# Mutating a minibinder against a Seleniivibrio nucleotidyltransferase family protein

The target is a nucleotidyltransferase family protein from Seleniivibrio.

Target sequence: MRFGLKEETIKAINSVFASYPQIEKAVIFGSRAKGNYREGSDIDICLFGNIDFVLLQNIEISLDALNLPYTIDLVVYDNIQNDELKEHVERVGVSFNITY

Starting binder: DREFEDVRYFLKKFKRRIEKGESDEELIEFIIQRNGNITKKNAKEFLKIAREYGVDELLEALDKYEQGKGSKNKTKLEKGLEKLMKLLLKEQKQ

Predicted complex (target, then binder):
């Protein structure tokens, strides 16, 4: 388990990301990256790449289709205007789409 | 039209975040995340409208806009929705 998630959950989410070549990188942040999550904590993921509104909605629909018992919250790095959020992602973000 | 379906999906996600009790700052950031050209001012205006009228009313207004049946004397709700839609959709046509 990583981030309080089963490896099969991580692989399923990454399979969705892999189907969108516009996603250059995905990092997990928030409580699951810091290790202070609760069982029902959201999965907070920051996406890097050229991701517009329509593409982001398609990614979210694909993730919803996985029917996971989690809320997956996506942010696009280039769209972050909140300095505290940007600093948080940069400080605590951990690579989520690990290829071996 | 797929574009209206995408906006409808966004509004449903936005509704869930309001129902979870997310802060104004979290909700404003959620709106901004959909397009980097959406200013904090515009996101705050939209959030204010959503809290005053409710997201179900926004979803109804979206349906009317999609059908071309908006009122001649647009309400604050309808104007706010149209502005958000223009910010989300029109900058993606190249």
């Amino acid at each position: 388990m990583r981030f309080g998630l089963k490896e099969e959950t991580i692989k399923a989410i990454n399979s969705v990301f892999a189907s969108y070549p516009q996603i250059e990188k995905a990092v997990i942040f928030g409580s699951r990256a810091k290790g202070n999550y609760r069982e029902g904590s959201d999965i907070d993921i920051c996406l890097f790449g050229n991701i517009d509104f329509v593409l982001l909605q398609n990614i979210e629909i694909s993730l919803d289709a996985l029917n996971l018992p989690y809320t997956i919250d996506l942010v696009v790095y280039d769209n972050i205007q909140n300095d505290e959020l940007k600093e948080h992602v940069e400080r605590v973000g951990v690579s989520f789409n690990i290829t071996y | 039209d797929r574009e209206f379906e995408d906006v409808r999906y966004f509004l449903k996600k936005f509704k869930r975040r309001i129902e979870k009790g997310e802060s104004d700052e979290e909700l404003i950031e959620f709106i901004i995340q959909r397009n980097g050209n959406i200013t904090k001012k515009n996101a705050k205006e939209f959030l204010k409208i959503a809290r005053e009228y409710g997201v179900d009313e926004l979803l109804e207004a979206l349906d009317k806009y999609e059908q071309g049946k908006g009122s001649k004397n647009k309400t604050k709700l309808e104007k706010g929705l149209e502005k958000l839609m223009k910010l989300l959709l029109k900058e993606q046509k190249q």

All structures and binding effects described here are computed predictions, with no experimental measurement behind them.

## Tryptophan in place of Lys13, serine in place of Asn35

How do these mutations, in binder helices 1 and 2, affect the starting design, our first template?

Result: The mutant is a far poorer predicted binder, with no reliable placement on the target. In the template, Lys13 forms a salt bridge with target Asp64, while Asn35 only grazes target Asn79. Tryptophan cannot supply that positive charge, a plausible cause, although serine may contribute.

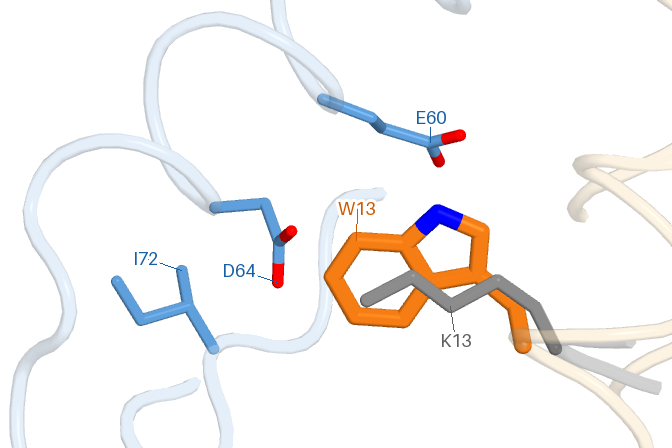
Tryptophan in place of Lys13 near target Glu60, Asp64 and Ile72, with the old side chain gray, the new one orange and target residues blue. Throughout, dashed lines are the polar contacts of just the one model drawn; a bond that most other predictions lack is treated as absent in the text.

## Arginine in place of Lys13, tyrosine in place of Arg34

What follows when one binder position keeps its charge and another turns aromatic?

Result: The pair is predicted to be severely damaging, and the binding geometry becomes uncertain. Template Arg34 lies against the target's Phe53 and Leu56, hydrogen-bonds to its Gln57 and pairs with its Glu60. Tyrosine cannot form that salt bridge. Arg13 could in principle still pair with target Asp64, but its effect is not separable.

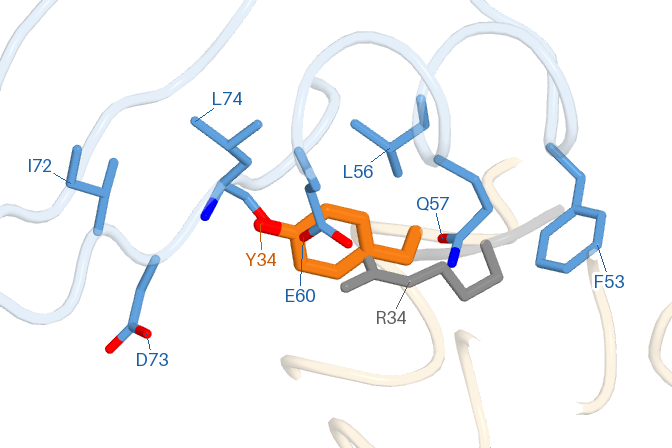
Tyrosine in place of Arg34, overlaid on the earlier pose, near target Phe53, Leu56, Gln57 and Glu60.

## Glutamine in place of Arg2, isoleucine in place of Lys13

Can the binder spare two positive charges from helix 1?

Result: This is a much poorer predicted binder, lacking a dependable pose. Arg2 has no consistent target contact in the template, so suspicion falls on isoleucine, which cannot replace the lysine's salt bridge to target Asp64.

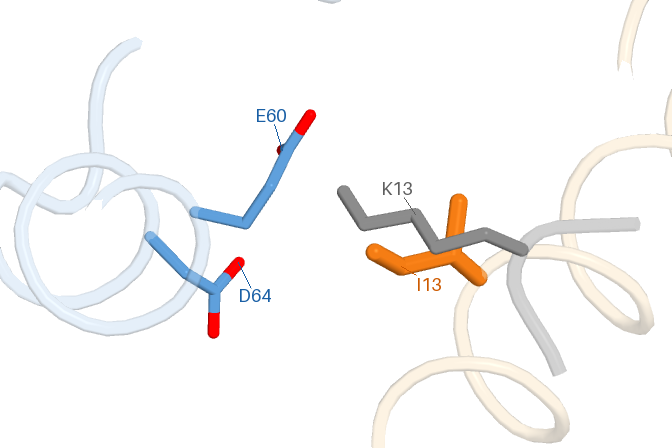
Isoleucine in place of Lys13, beside target Glu60 and Asp64.

## Proline in place of Arg17, phenylalanine in place of Gln33

How does the binder respond to a new ring in each of its first two helices?

Result: The mutations are predicted to be highly damaging, leaving no trustworthy complex. Arg17 normally pairs with target Asp73, and Gln33 rests on target Val75 and Asn79 while hydrogen-bonding to the backbone at Val76 and Asn79. Proline removes a charge and tends to disrupt helices; phenylalanine's side chain cannot make those hydrogen bonds. Either could be responsible.

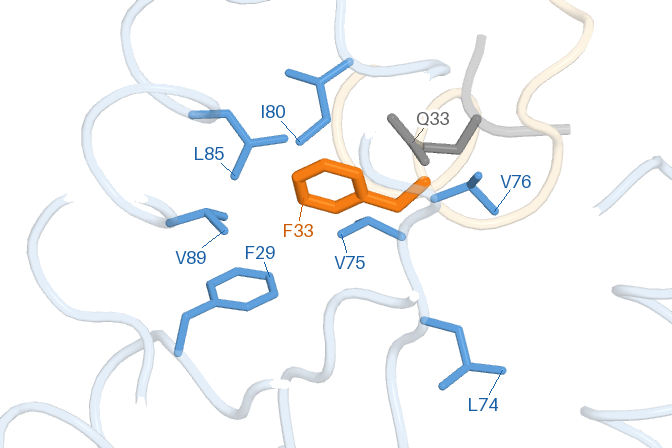
Phenylalanine in place of Gln33, overlaid on the earlier pose, near target Leu74, Val75, Val76 and Ile80.

## Glutamine in place of Arg17, methionine in place of Arg34

Can long, neutral side chains stand in for these binder arginines?

Result: The mutant is a far poorer predicted binder, and its position is unresolved. The arginines form salt bridges with target Asp73 and Glu60, respectively. Losing both charges opposite an acidic surface probably outweighs any packing methionine offers.

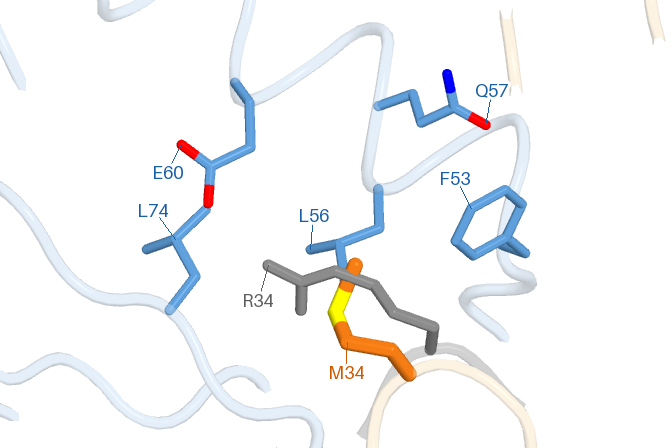
Methionine in place of Arg34, near target Phe53, Leu56, Gln57 and Glu60.

## Tyrosine in place of Lys20, tyrosine in place of Arg34

What do two tyrosines do at these basic binder positions?

Result: Together they are predicted to be very damaging, with no convincing docked arrangement. Neither can reproduce the salt bridges from Lys20 to target Asp42 and from Arg34 to target Glu60. All three mutants lacking a charge at position 34 have fared badly, though each carries another mutation.

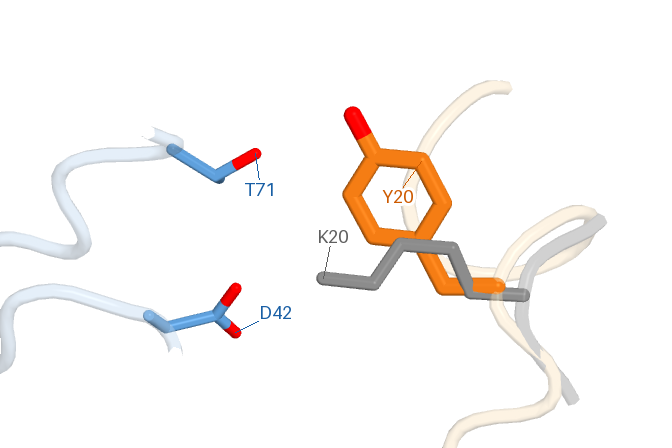
Tyrosine in place of Lys20, overlaid on the earlier pose, near target Asp42 and Thr71.

## Leucine in place of Asp6, asparagine in place of Tyr9

What happens when these neighbors on binder helix 1 change together?

Result: The mutant is a far better predicted binder and becomes the template. Asp6 lay against target Phe53 and Gln57; Leu6 meets Val54 and Gln57. Tyr9 hydrogen-bonded to target Asp64 and the Glu60 backbone; Asn9 bonds to Gln57 and Glu60 and still touches Ile61.

Binder Glu5, Phe10 and Lys13 gain contacts with target Ile61, Gln57 and Glu60, respectively. Binder Arg34 loses its contacts with target Phe53 and Gln57, and Glu29 leaves target Leu85. Leucine plausibly suits the nonpolar patch, and the smaller asparagine may let the helices fit more closely, but neither is tested alone.

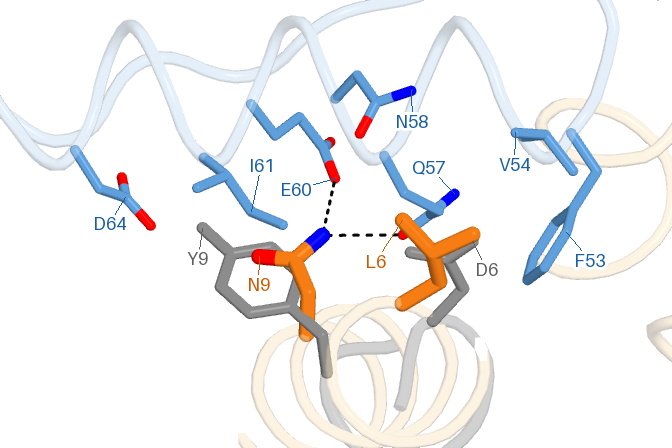
Leucine in place of Asp6 and asparagine in place of Tyr9, near target Val54, Gln57, Glu60 and Ile61.

## Asparagine in place of Asp1, lysine in place of Arg34

How does the template fare with a neutral first residue and a different positive side chain in helix 2?

Result: The pair is predicted to be advantageous and is carried forward. Lys34 does what Arg34 did, touching the target's Leu56, pairing with its Glu60 and hydrogen-bonding to its Leu74 backbone. Position 1 makes no steady contact either way, so the contacts do not explain the gain.

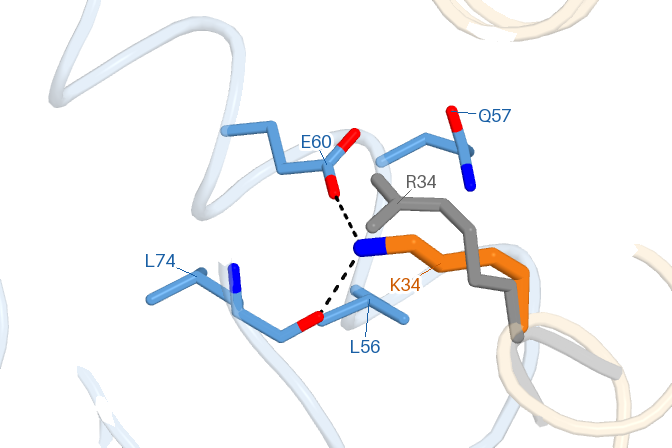
Lysine in place of Arg34, near target Leu56, Gln57, Glu60 and Leu74.

## Arginine in place of Leu88

Does a charged residue suit this spot in binder helix 5?

Result: Arginine is predicted to be strongly damaging. It touches target Phe53 as leucine did, but binder Leu89 loses that ring and Phe10 loses packing against target Gln57. New contacts from binder Val7 to Phe53 and Gln33 to target Asn79 do not compensate. The charge probably unsettles the hydrophobic cluster around the ring.

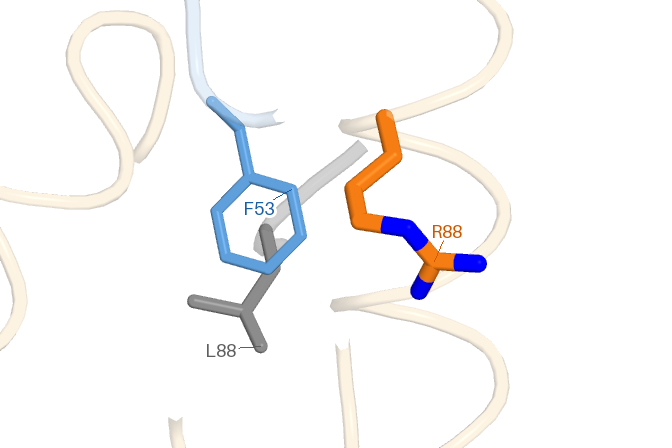
Arginine in place of Leu88 beside target Phe53, with the old binder overlaid on the new pose.

## Glutamate in place of Lys20

What does reversing this charge on binder helix 1 do?

Result: The reversal is predicted to be tolerated, with essentially no change, and the template keeps lysine. The salt bridge to target Asp42 disappears and Glu20 finds no steady partner, while binder Gln33 gains packing on target Val76. The bridge apparently contributes little.

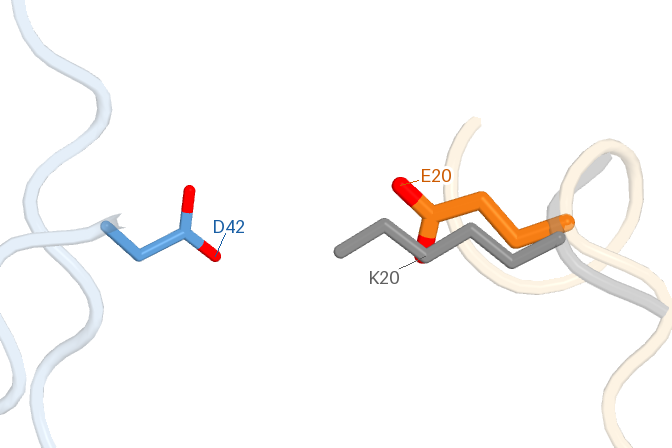
Glutamate in place of Lys20, near target Asp42.

## Isoleucine in place of Asn9, serine in place of Phe10

Can these adjacent binder positions trade polar and nonpolar character?

Result: The mutant is a much poorer predicted binder. Ile9 retains contact with target Ile61 but lacks asparagine's hydrogen bonds to Gln57 and Glu60. Ser10 makes no lasting contact where phenylalanine met target Phe53 and Gln57. Binder Lys34 also loses target Leu56 and Leu74, suggesting that the disturbance spreads.

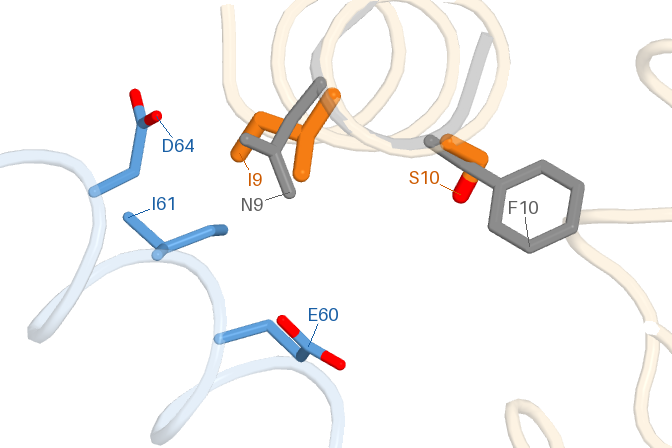
Isoleucine in place of Asn9 and serine in place of Phe10 near target Glu60, Ile61 and Asp64, with the old binder overlaid on the new pose.

## Aspartate in place of Glu5, threonine in place of Phe10

How does binder helix 1 fare with two smaller side chains?

Result: The combination is predicted to be severely damaging, and no credible pose emerges. Template Glu5 rests on target Ile61, and Phe10 on target Phe53 and Gln57. Shorter replacements may not reach these partners. This mutant and the previous one both remove Phe10, implicating its ring without isolating it.

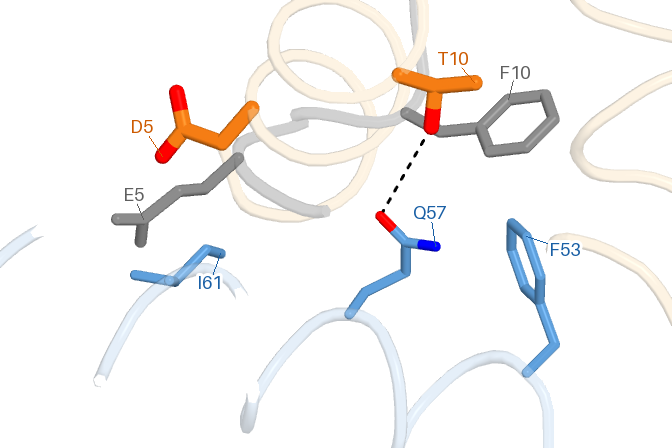
Aspartate in place of Glu5 and threonine in place of Phe10, near target Phe53, Gln57 and Ile61.

## Histidine in place of Lys20

How does a mostly neutral ring perform at this binder position?

Result: Histidine is predicted to be tolerated, leaving binding about level, and is not adopted. Like glutamate, it gives up the salt bridge to target Asp42 and makes no steady replacement contact. This supports the inference that position 20 is permissive, and that the earlier double-tyrosine mutant suffered mainly at position 34.

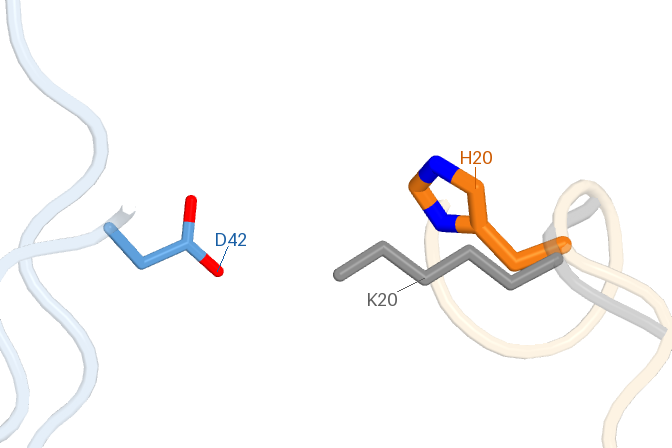
Histidine in place of Lys20, near target Asp42.

## Glutamine in place of Asn35

What does one extra methylene in binder helix 2 do?

Result: The mutant is a better predicted binder and takes over as template. By this stage Asn35 lies against target Phe53, and Gln35 does too. Binder Gln33 gains packing on target Asn79, while Phe10 loses packing on target Gln57. The longer amide may fit the ring better, though the contacts offer no clear explanation.

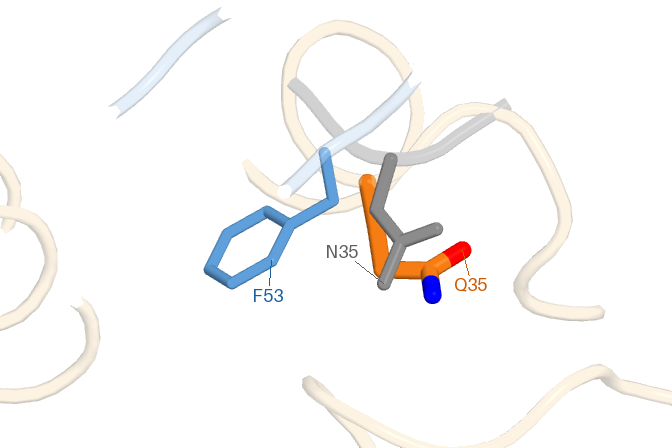
Glutamine in place of Asn35, beside target Phe53.

## Leucine in place of Lys34

Can a hydrophobic side chain serve at this binder position?

Result: Leucine is predicted to be highly damaging. It touches target Phe53 but forfeits lysine's Leu56 packing, Glu60 salt bridge and Leu74 backbone hydrogen bond. Binder Glu5 also leaves target Ile61, and new links from Arg17 to target Asp73 and Ile38 to target Gln81 are insufficient. This single mutation suggests that position 34 needs a long, positive side chain, consistent with the tyrosine and methionine mutants.

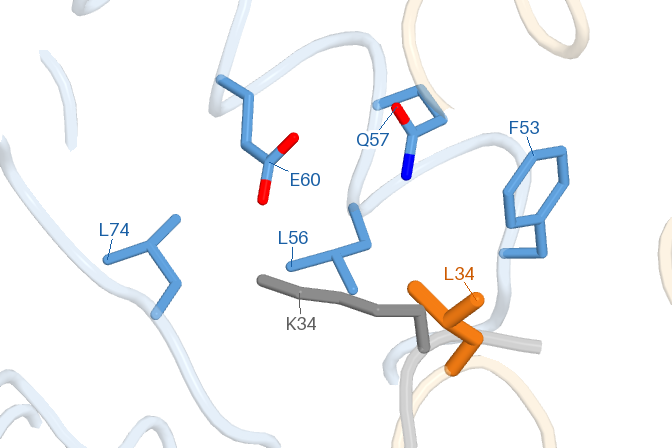
Leucine in place of Lys34, near target Phe53, Leu56, Glu60 and Leu74.

## Tyrosine in place of Phe10, threonine in place of Lys13

What comes of placing two hydroxyl-bearing residues on binder helix 1?

Result: This is a far poorer predicted binder. Tyr10 preserves phenylalanine's contacts and adds packing on target Gln57. Thr13, however, only brushes target Glu60, which lysine lay against, and loses the Asp64 salt bridge. Threonine is the likelier cause, although tyrosine's hydroxyl could also carry a cost.

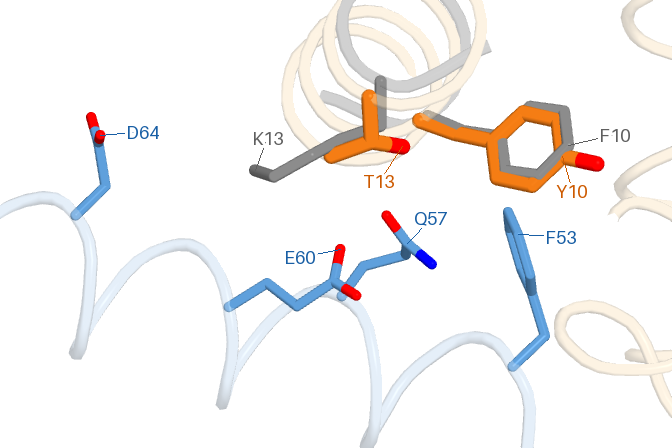
Tyrosine in place of Phe10 and threonine in place of Lys13, near target Phe53, Gln57, Glu60 and Asp64.

## Arginine in place of Lys13, aspartate in place of Gln35

How does the template respond to a larger positive group in helix 1 and a new acid in helix 2?

Result: The pair is predicted to be very damaging, despite added contacts. Arg13 keeps the target Asp64 bridge and adds one to Glu60. Asp35 still touches target Phe53 and hydrogen-bonds to its backbone. Binder Leu6 and Val7 also reach that ring, and Arg17 pairs with target Asp73.

However, binder Glu5 loses target Ile61, Phe10 its backbone hydrogen bond to target Gln57, and Lys34 its packing on target Leu56. An acid beside a hydrophobic ring may be costly, or arginine may fit badly; the two cannot be separated.

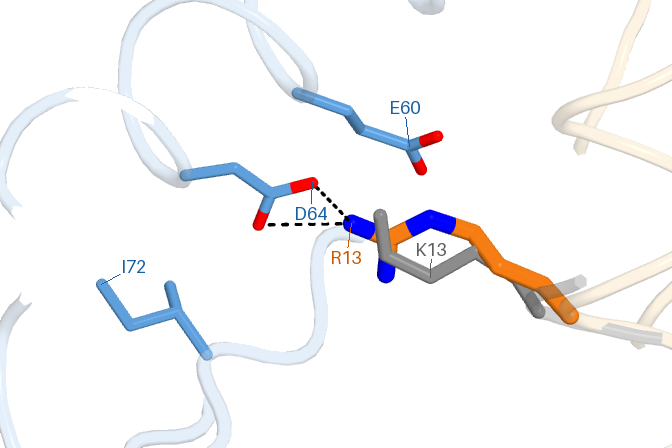
Arginine in place of Lys13, near target Glu60, Asp64 and Ile72.

## Phenylalanine in place of Glu29

Does an aromatic ring suit this position in binder helix 2?

Result: The mutant is a poorer predicted binder. Glu29 hydrogen-bonds to the backbone of target Asn82, whereas phenylalanine rests on neighboring Gln81. Packing against this polar loop apparently does not repay the lost bond.

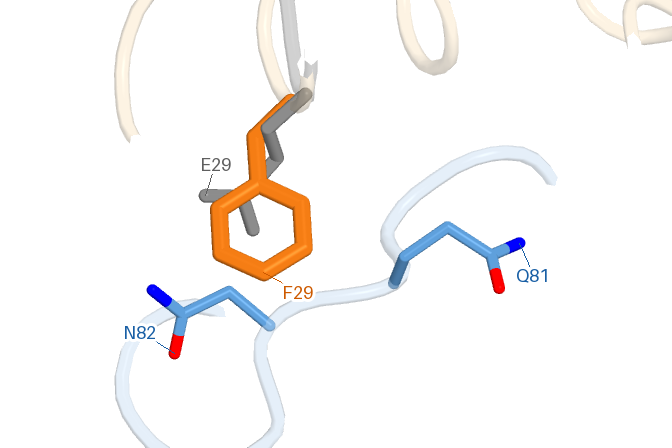
Phenylalanine in place of Glu29, near target Gln81 and Asn82.

## The best design

The last template carries Asn1, Leu6, Asn9, Lys34 and Gln35. It is the best design overall and a far better predicted binder than the start, with a confidently modelled interface.

Final binder: NREFELVRNFLKKFKRRIEKGESDEELIEFIIQKQGNITKKNAKEFLKIAREYGVDELLEALDKYEQGKGSKNKTKLEKGLEKLMKLLLKEQKQ

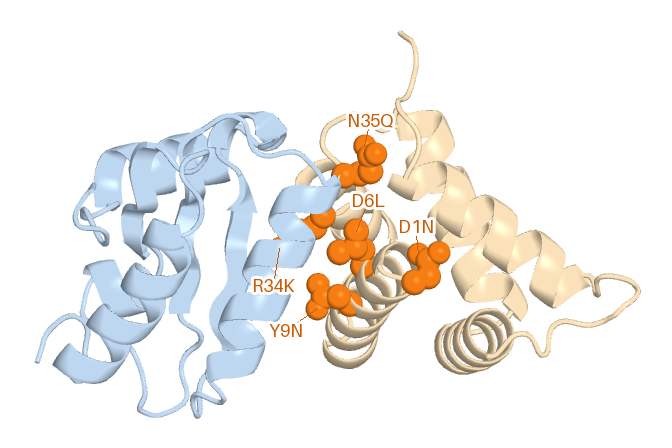
The whole final complex, with the target pale blue, the binder pale orange and side chains that differ from the start as orange spheres.

## What this target wants from a binder

The predictions favor hydrophobic cover for the target helix around Phe53 and Val54, supplied by binder Leu6, Phe10, Leu88 and Leu89, with neutral Gln35 alongside. Avoid arginine at 88, and probably small residues at 10 or an acid at 35.

Further along that helix, they favor a small hydrogen-bonding residue at binder position 9 for target Gln57 and Glu60, and positive side chains at 34 and 13 for Glu60 and Asp64. Position 34 has the firmer evidence. Every replacement of Lys13, even arginine, fares badly, but always alongside another mutation.

At the target's neighboring strand and loop, the predictions favor retaining the backbone hydrogen bonds made by binder Glu29 and, less certainly, Gln33, rather than introducing aromatic rings. Binder position 20 accepts glutamate or histidine, so its salt bridge to target Asp42 appears dispensable.